The binder covers a largely acidic surface of the DUF7716 domain-containing protein from Pseudonocardiaceae, where loops and helices rich in aspartate and glutamate adjoin strands with hydrophobic side chains. All structures and binding effects described here are computed, not measured.

Target sequence: MTGTDEARPWLTTWGEVLGALPSLRRSDMVCFGSGPSSPGDGCLVADSADLDEDEDVPPEAAERDWNTALLKEEIEDILGNLRQQIGDPSTELTLRAIAYFVDHDAFLTVG

Starting minibinder: NEIEALLERIAILIEHSPNFREFFERFLAELEESGASPEEIAEELREYGPVFRNRYRRIRRRQ

Modelled complex:
């Protein structure tokens, strides 16, 4: 029942994913290698529900050594926290907050 | 079984990550608000297994 514009897995960039975030499925996860620093950095959107019990990321991500995944709602939490601190954060600051969360299991504090 | 293993990992995540605990409490509350039965919640959790395992590994590696 969830609508989507792209077939999964969707090979894309962080800039595209952040722009499409509201349209992602609840079970979508974004797979990547290292914490993003640029909107042009690559990532892969996969539906967690499509993976086998043994899989952490789909083969398309694994072959790229993209073994980190964030759920859509985890990304939304990071954005929500950042927006409580800064009303209109830049894309670059948003990507820093995402990378910080991956590295520290914590929200980036700004100010 | 697969759901029991997943619940065990979730319990460990809750213990070691206050941020995950808060996330998971909201995740469950949102499913309950949508009218999901206990059986539907269990099925939903199975679908999120890969991403929860991914987070589990990240947290365990920092230790």
């Amino acid at each position: 029942m969830t609508g989507t514009d792209e077939a999964r897995p969707w090979l894309t960039t962080w800039g595209e994913v952040l722009g499409a975030l509201p349209s992602l499925r609840r079970s979508d996860m974004v797979c990547f290698g290292s914490g993003p620093s640029s909107p042009g950095d690559g990532c892969l959107v996969a539906d967690s529900a499509d993976l086998d019990e043994d899989e952490d990321v789909p083969p398309e991500a694994a072959e790229r050594d993209w073994n980190t995944a964030l759920l859509k709602e985890e990304i939304e939490d990071i954005l929500g926290n950042l927006r409580q601190q800064i009303g209109d954060p830049s894309t670059e600051l948003t990507l820093r907050a995402i990378a910080y969360f991956v590295d520290h299991d914590a929200f980036l504090t700004v100010g | 079984n697969e759901i029991e293993a997943l619940l065990e990992r979730i319990a460990i995540l809750i213990e070691h990550s206050p941020n995950f605990r808060e996330f998971f409490e909201r995740f469950l509350a949102e499913l309950e608000e949508s009218g999901a039965s206990p059986e539907e919640i269990a099925e939903e959790l199975r679908e999120y297994g890969p991403v929860f395992r991914n987070r589990y590994r990240r947290i365990r590696r920092r230790q």

The 63-residue binder meets this surface mainly through its second and third helices.

## Round 1: position 50

The first swap is proline 50 to alanine, in helix 3, where the proline rests against target Leu51 and Asp56. With alanine in place, predicted binding rises, and the swap is kept. Ala50 touches target Met29 and Asp56; removing proline probably also relieves strain in the helix.

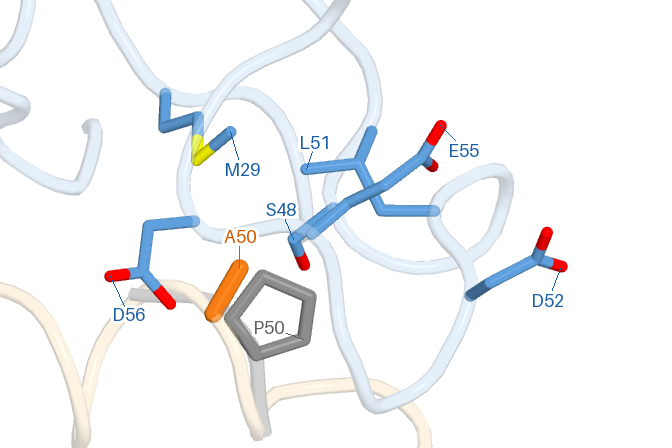
Proline 50 (gray) to alanine (orange), with target residues including Met29, Leu51 and Asp56 in blue. Here and below, any dashes link polar atoms that lie close in one sampled model; a bond that most other predictions lack is treated as absent in the text.

## Round 2: positions 47, 54 and 59

Helix 3 takes glutamate 47 to alanine, asparagine 54 to aspartate and isoleucine 59 to leucine. The originals contact target Ser48 and Ala49, Asp56 and Ala69, and Asp105, respectively. The computed binding outlook is likely neutral, so none is kept. Ala47 preserves its contacts, Asp54 retains a hydrogen bond to the target's Ala69 backbone, and Leu59 disengages.

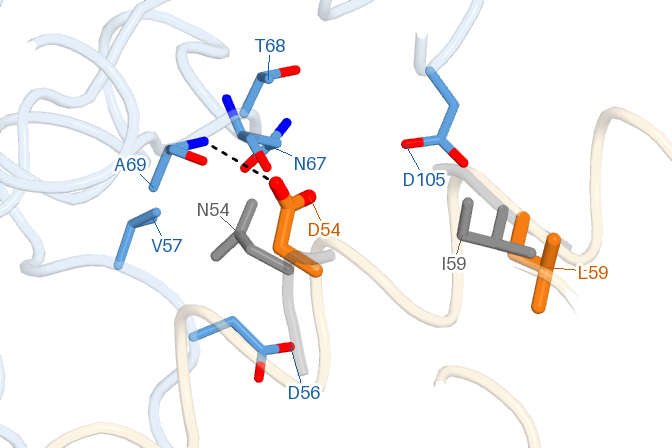
Asparagine 54 to aspartate and isoleucine 59 to leucine, with target Asp56, Ala69 and Asp105.

## Round 3: position 51

Valine 51 to tyrosine enlarges a helix 3 residue touching target Met29 and Leu71. The target is predicted to be engaged better than by the best design so far, and tyrosine is carried forward. Tyr51 lies against target Leu71 and hydrogen-bonds to Glu74, while its backbone bonds to Ser48. Its ring and hydroxyl plausibly suit this boundary between hydrophobic and acidic surface.

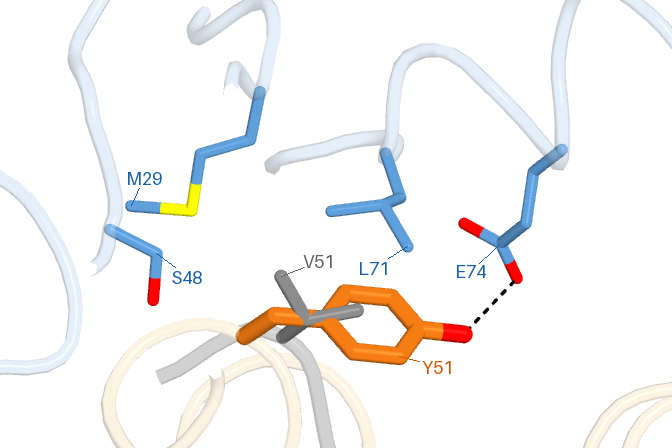
Valine 51 to tyrosine, with target Met29, Ser48, Leu71 and Glu74.

## Round 4: position 33

Glutamate 33 to alanine alters a helix 2 residue without lasting target contact. Predicted affinity comes out even, and glutamate stays. Alanine is equally uninvolved, which probably explains the tie.

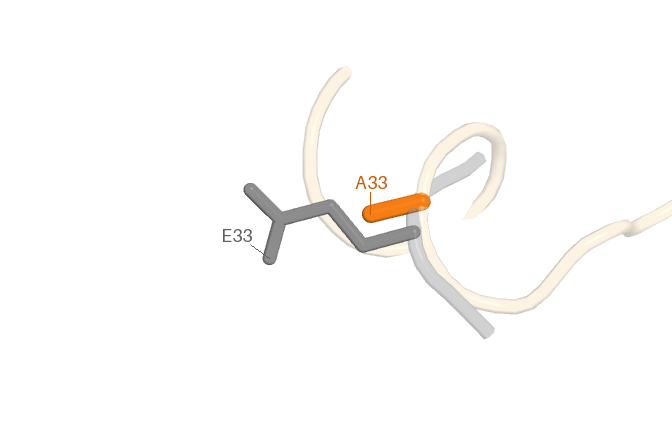
Glutamate 33 to alanine, with no target residue nearby.

## Round 5: position 54

Asparagine 54 to alanine removes an amide that hydrogen-bonds to the target backbone at Asp56, Asn67 and Ala69. With alanine in place, modelled binding falls, so asparagine stays. Ala54 merely touches target Asp56, suggesting that a polar group here anchors helix 3 to the target backbone.

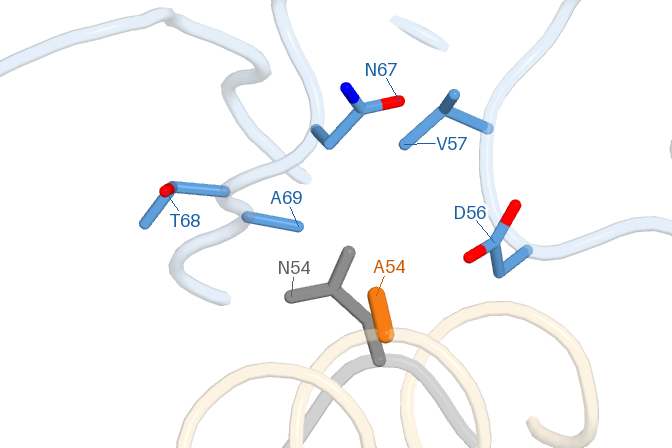
Asparagine 54 to alanine, with target Asp56, Asn67 and Ala69.

## Round 6: positions 50, 57 and 62

This round combines alanine 50 to serine, arginine 57 to histidine and arginine 62 to lysine. Ala50 sits among target Met29, Ser48, Leu51 and Asp56; Arg57 bonds to target Asp56 and Asn67; Arg62 grazes the target's Asp103 to Asp105 stretch. The predicted outlook is strongly negative, and all are dropped. Ser50 and Lys62 find target backbone hydrogen bonds, but His57 trades the salt bridge with target Asp56 for a hydrogen bond. Lost charge or poorer packing at 50 could be responsible.

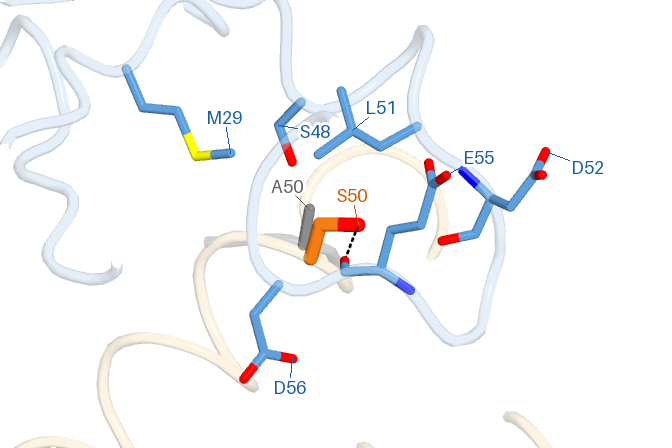
Alanine 50 to serine, with target Leu51, Asp52 and Glu55.

## Round 7: position 47

Glutamate 47 to lysine reverses a charge beside target Ser48 and Ala49. The target is modelled as equally well engaged, and the swap is set aside. Lys47 reaches target Ser27 and keeps the hydrogen bonds, which use its backbone and so probably tolerate different side chains.

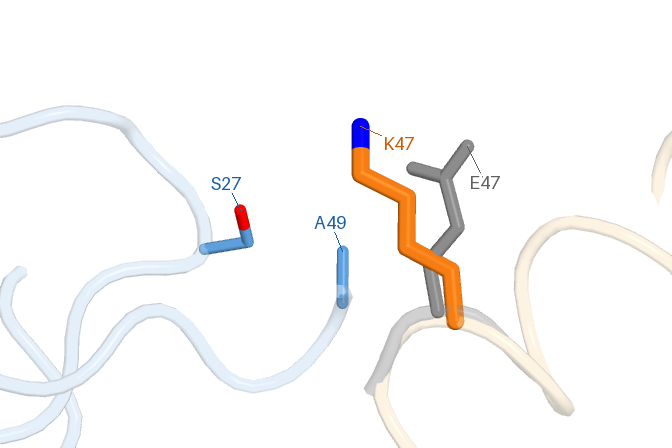
Glutamate 47 to lysine, with target Ser27 and Ala49.

## Round 8: position 23

Phenylalanine 23 to arginine replaces a helix 2 ring lying on target Leu71 and Glu73. Computed affinity comes out even, so phenylalanine stays. Arg23 forms a salt bridge with target Asp77 but leaves Leu71, changes that may cancel.

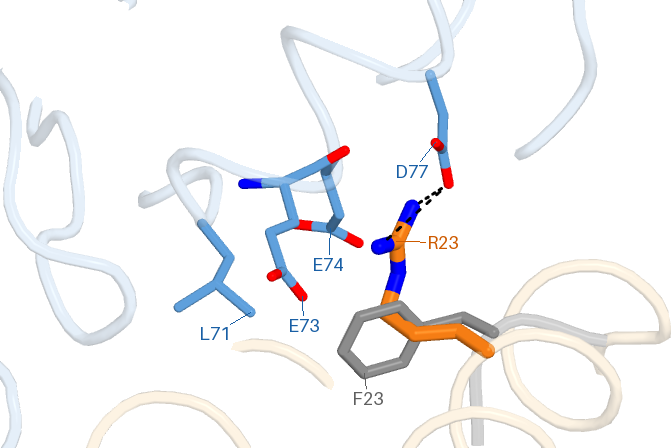
Phenylalanine 23 to arginine, with target Leu71, Glu73 and Asp77.

## Round 9: position 17

Serine 17 to aspartate changes a loop residue hydrogen-bonded to target Asp105. Predicted binding stays level, and serine remains. Asp17 puts like charges together, perhaps offset by new salt bridges from binder Arg58 and Arg62 to target Asp105.

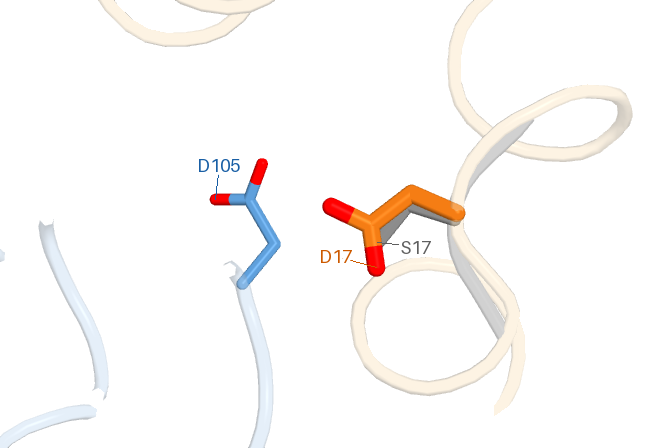
Serine 17 to aspartate, with target Asp105.

## Round 10: position 61

Arginine 61 to leucine alters the end of helix 3, which brushes target Asn67 and Thr68. The computed outlook is likely neutral, and arginine stays. Leucine makes no lasting contact, but there was apparently little to lose.

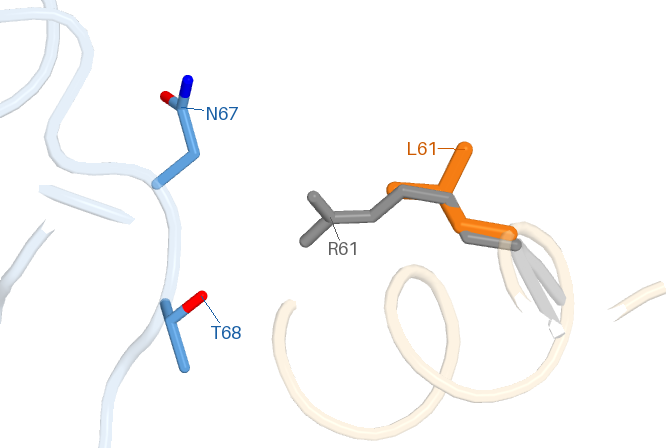
Arginine 61 to leucine, with target Asn67 and Thr68.

## Round 11: positions 53, 54 and 62

The swaps are arginine 53 to lysine, asparagine 54 to glutamine and arginine 62 to asparagine. Arg53 bonds to the target backbone at Asp52, Glu53 and Glu55, and Asn54 at Asp56, Asn67 and Ala69; Arg62 is peripheral. Predicted engagement is far worse than for the best design so far, and none is kept. Of those bonds, only the ones to target Glu53 and Ala69 survive. The network seems to need particular side-chain shapes, though no swap is isolated.

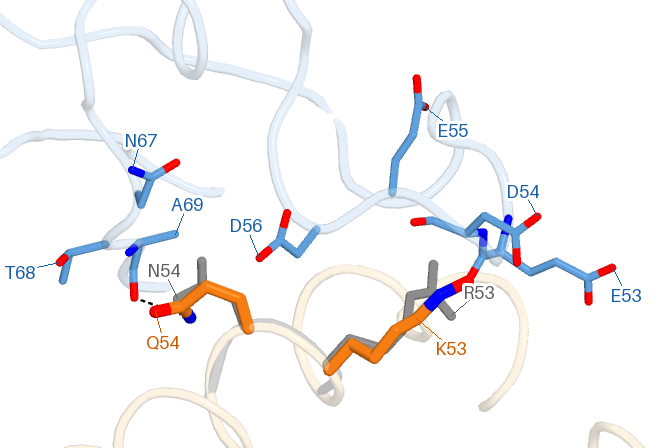
Arginine 53 to lysine and asparagine 54 to glutamine, with target Glu53, Asp56 and Ala69.

## Round 12: positions 30, 50 and 54

Glutamate 30 to methionine, near target Glu73, accompanies alanine 50 to leucine and asparagine 54 to threonine, both beside target Asp56. Predicted affinity comes out far behind, and all are dropped. Met30 disengages, Leu50 shifts to target Ser48 and Leu71, and Thr54 makes none of asparagine's hydrogen bonds. That loss probably contributes, as in round 5, and leucine may crowd its site.

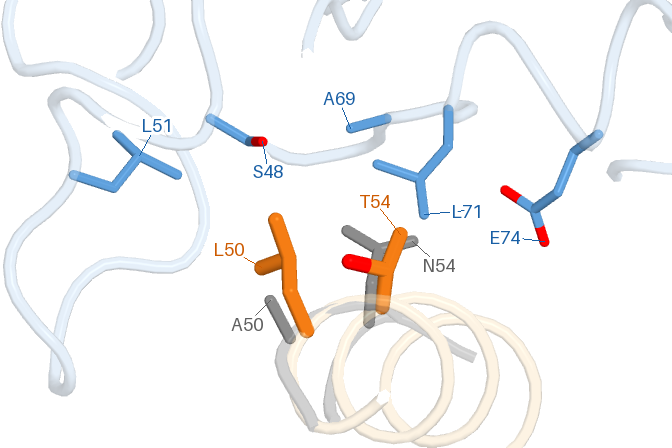
Alanine 50 to leucine and asparagine 54 to threonine, with the old binder overlaid on the new pose near target Ser48, Ala69 and Leu71.

## Round 13: position 62

Arginine 62 to phenylalanine changes the residue skimming target Asp103 to Asp105. With the ring in place, computed binding stays level, and arginine remains. Phe62 only grazes target Val102 and Asp103, suggesting a marginal position.

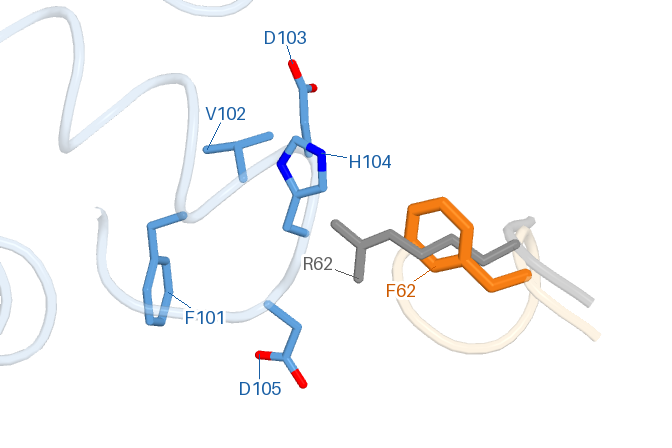
Arginine 62 to phenylalanine, with target Val102, Asp103 and Asp105.

## Round 14: positions 19, 23 and 47

This round joins asparagine 19 to proline, phenylalanine 23 to methionine and glutamate 47 to lysine. Asn19 touches target Phe101 and Phe107 and bonds to the Asp105 backbone; Phe23 meets target Leu71 and Glu73, and Glu47 target Ser48 and Ala49. The predicted outlook is likely positive, and all three are carried forward. Pro19 keeps both aromatic contacts, Met23 adds target Glu74, and Lys47 preserves the backbone bonds. Proline may steady the start of helix 2 and flexible methionine may fit better, but neither is tested separately, and lysine alone was neutral.

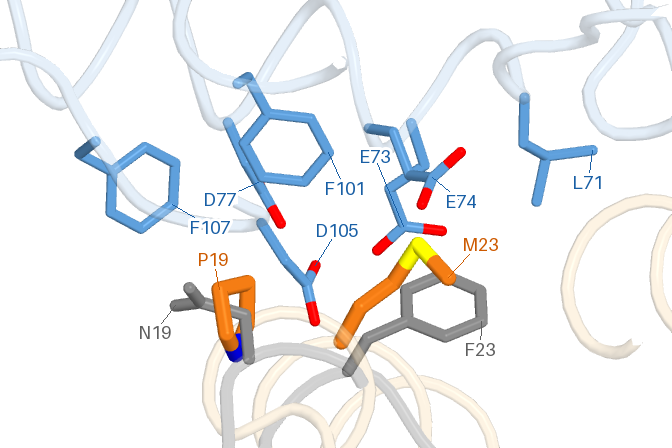
Asparagine 19 to proline and phenylalanine 23 to methionine, with target Leu71, Glu74, Phe101 and Phe107.

## Round 15: position 9

Arginine 9 to isoleucine changes a helix 1 residue off the interface. Modelled engagement matches that of the best design so far, and arginine stays, presumably because isoleucine also makes no lasting contact.

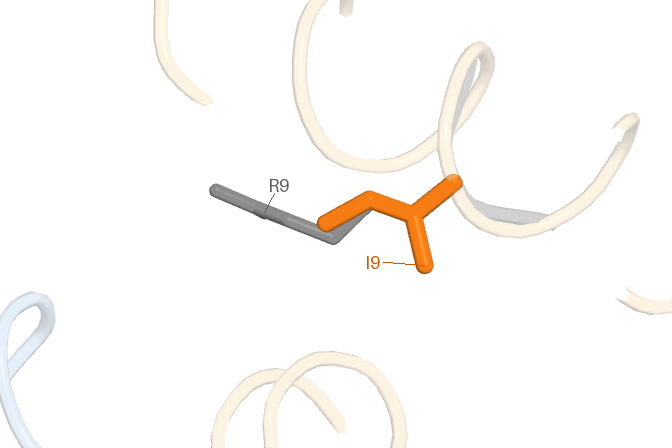
Arginine 9 to isoleucine, with no target residue nearby.

## Round 16: position 2

Glutamate 2 to tyrosine removes a helix 1 charge next to target Glu53. Predicted affinity comes out even, and glutamate stays. Tyrosine touches the same residue, so the original repulsion is probably minor.

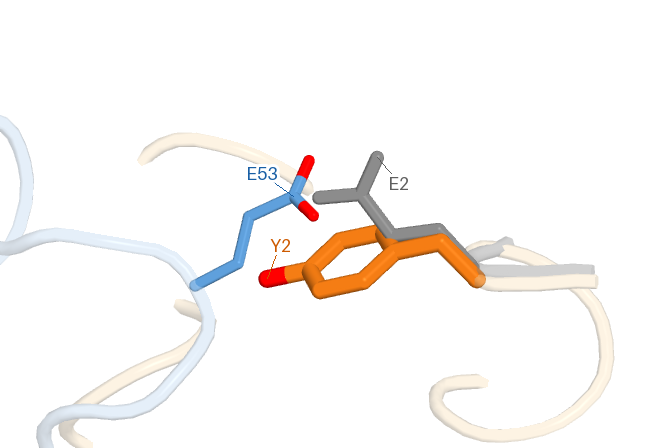
Glutamate 2 to tyrosine, with target Glu53.

## Round 17: positions 19, 48 and 51

The swaps are proline 19 to tyrosine, tyrosine 48 to glutamate and tyrosine 51 to histidine. Pro19 meets target Phe101 and Phe107, while the tyrosines together cover target Arg26, Ser27, Leu71 and Glu74. Predicted binding falls steeply, and none is kept. The binder cannot be placed reliably, so no contacts explain the result, though lost packing around target Leu71 is plausible.

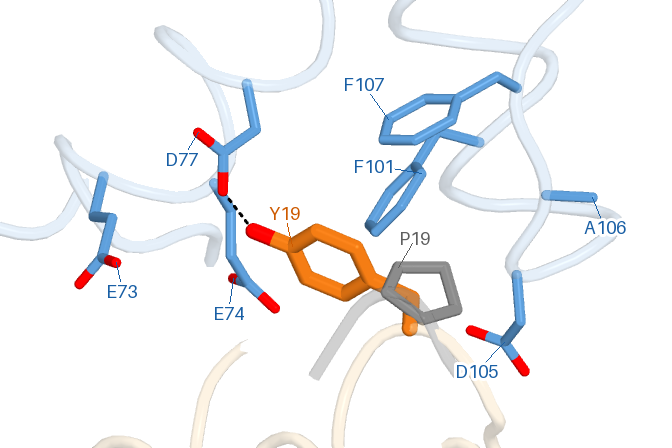
Proline 19 to tyrosine, with target Phe101, Asp105 and Phe107.

## Round 18: position 57

Arginine 57 to lysine alters a residue that pairs with target Asp56 and bonds to the Asn67 backbone. The computed outlook is likely neutral, and arginine stays. Lysine loses the backbone bond but keeps the salt bridge, suggesting that charge matters more.

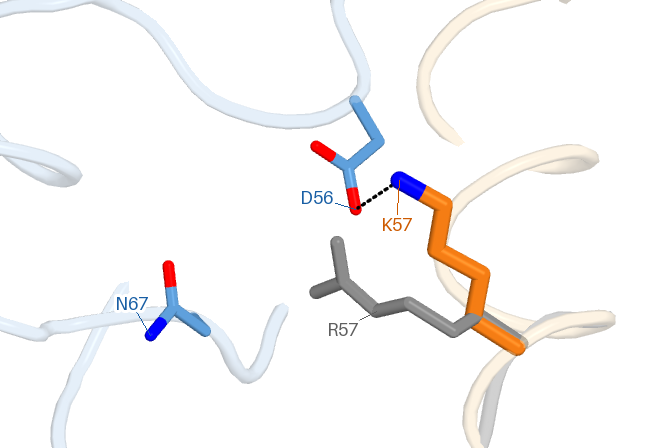
Arginine 57 to lysine, with target Asp56 and Asn67.

## The resulting design

The best design overall carries Pro19, Met23, Lys47, Ala50 and Tyr51. Its interface is confidently modelled, and it is predicted to bind far better than the starting design.

Final sequence: NEIEALLERIAILIEHSPPFREMFERFLAELEESGASPEEIAEELRKYGAYFRNRYRRIRRRQ

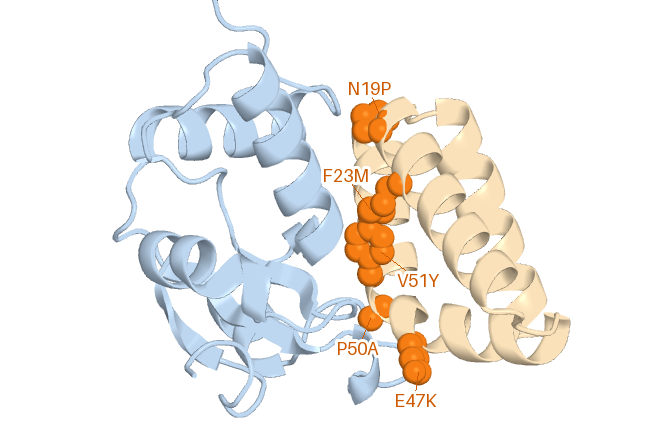
The final complex, with the target pale blue, the binder pale orange and the changed side chains as orange spheres.

The predictions favor an interface carried by helix 3: small, nonpolar alanine at 50, tyrosine at 51 spanning target Leu71 and Glu74, and asparagine at 54 bonding to the target backbone, although similarly sized aspartate is tolerated in combination. Less directly, they support Tyr48 over target Leu71, Arg53 against the acidic loop and a positive charge at 57. Binder Arg26 and Arg55 form further salt bridges but are untested. On helix 2, Pro19 and Met23 are favored as a set with Lys47.

The predictions argue against removing the hydrogen bonds at 54 and, from combined swaps only, against serine or leucine at 50, losing the charge at 57 or replacing both tyrosines. Peripheral swaps at 2, 9, 33, 61 and 62 offer little expected gain.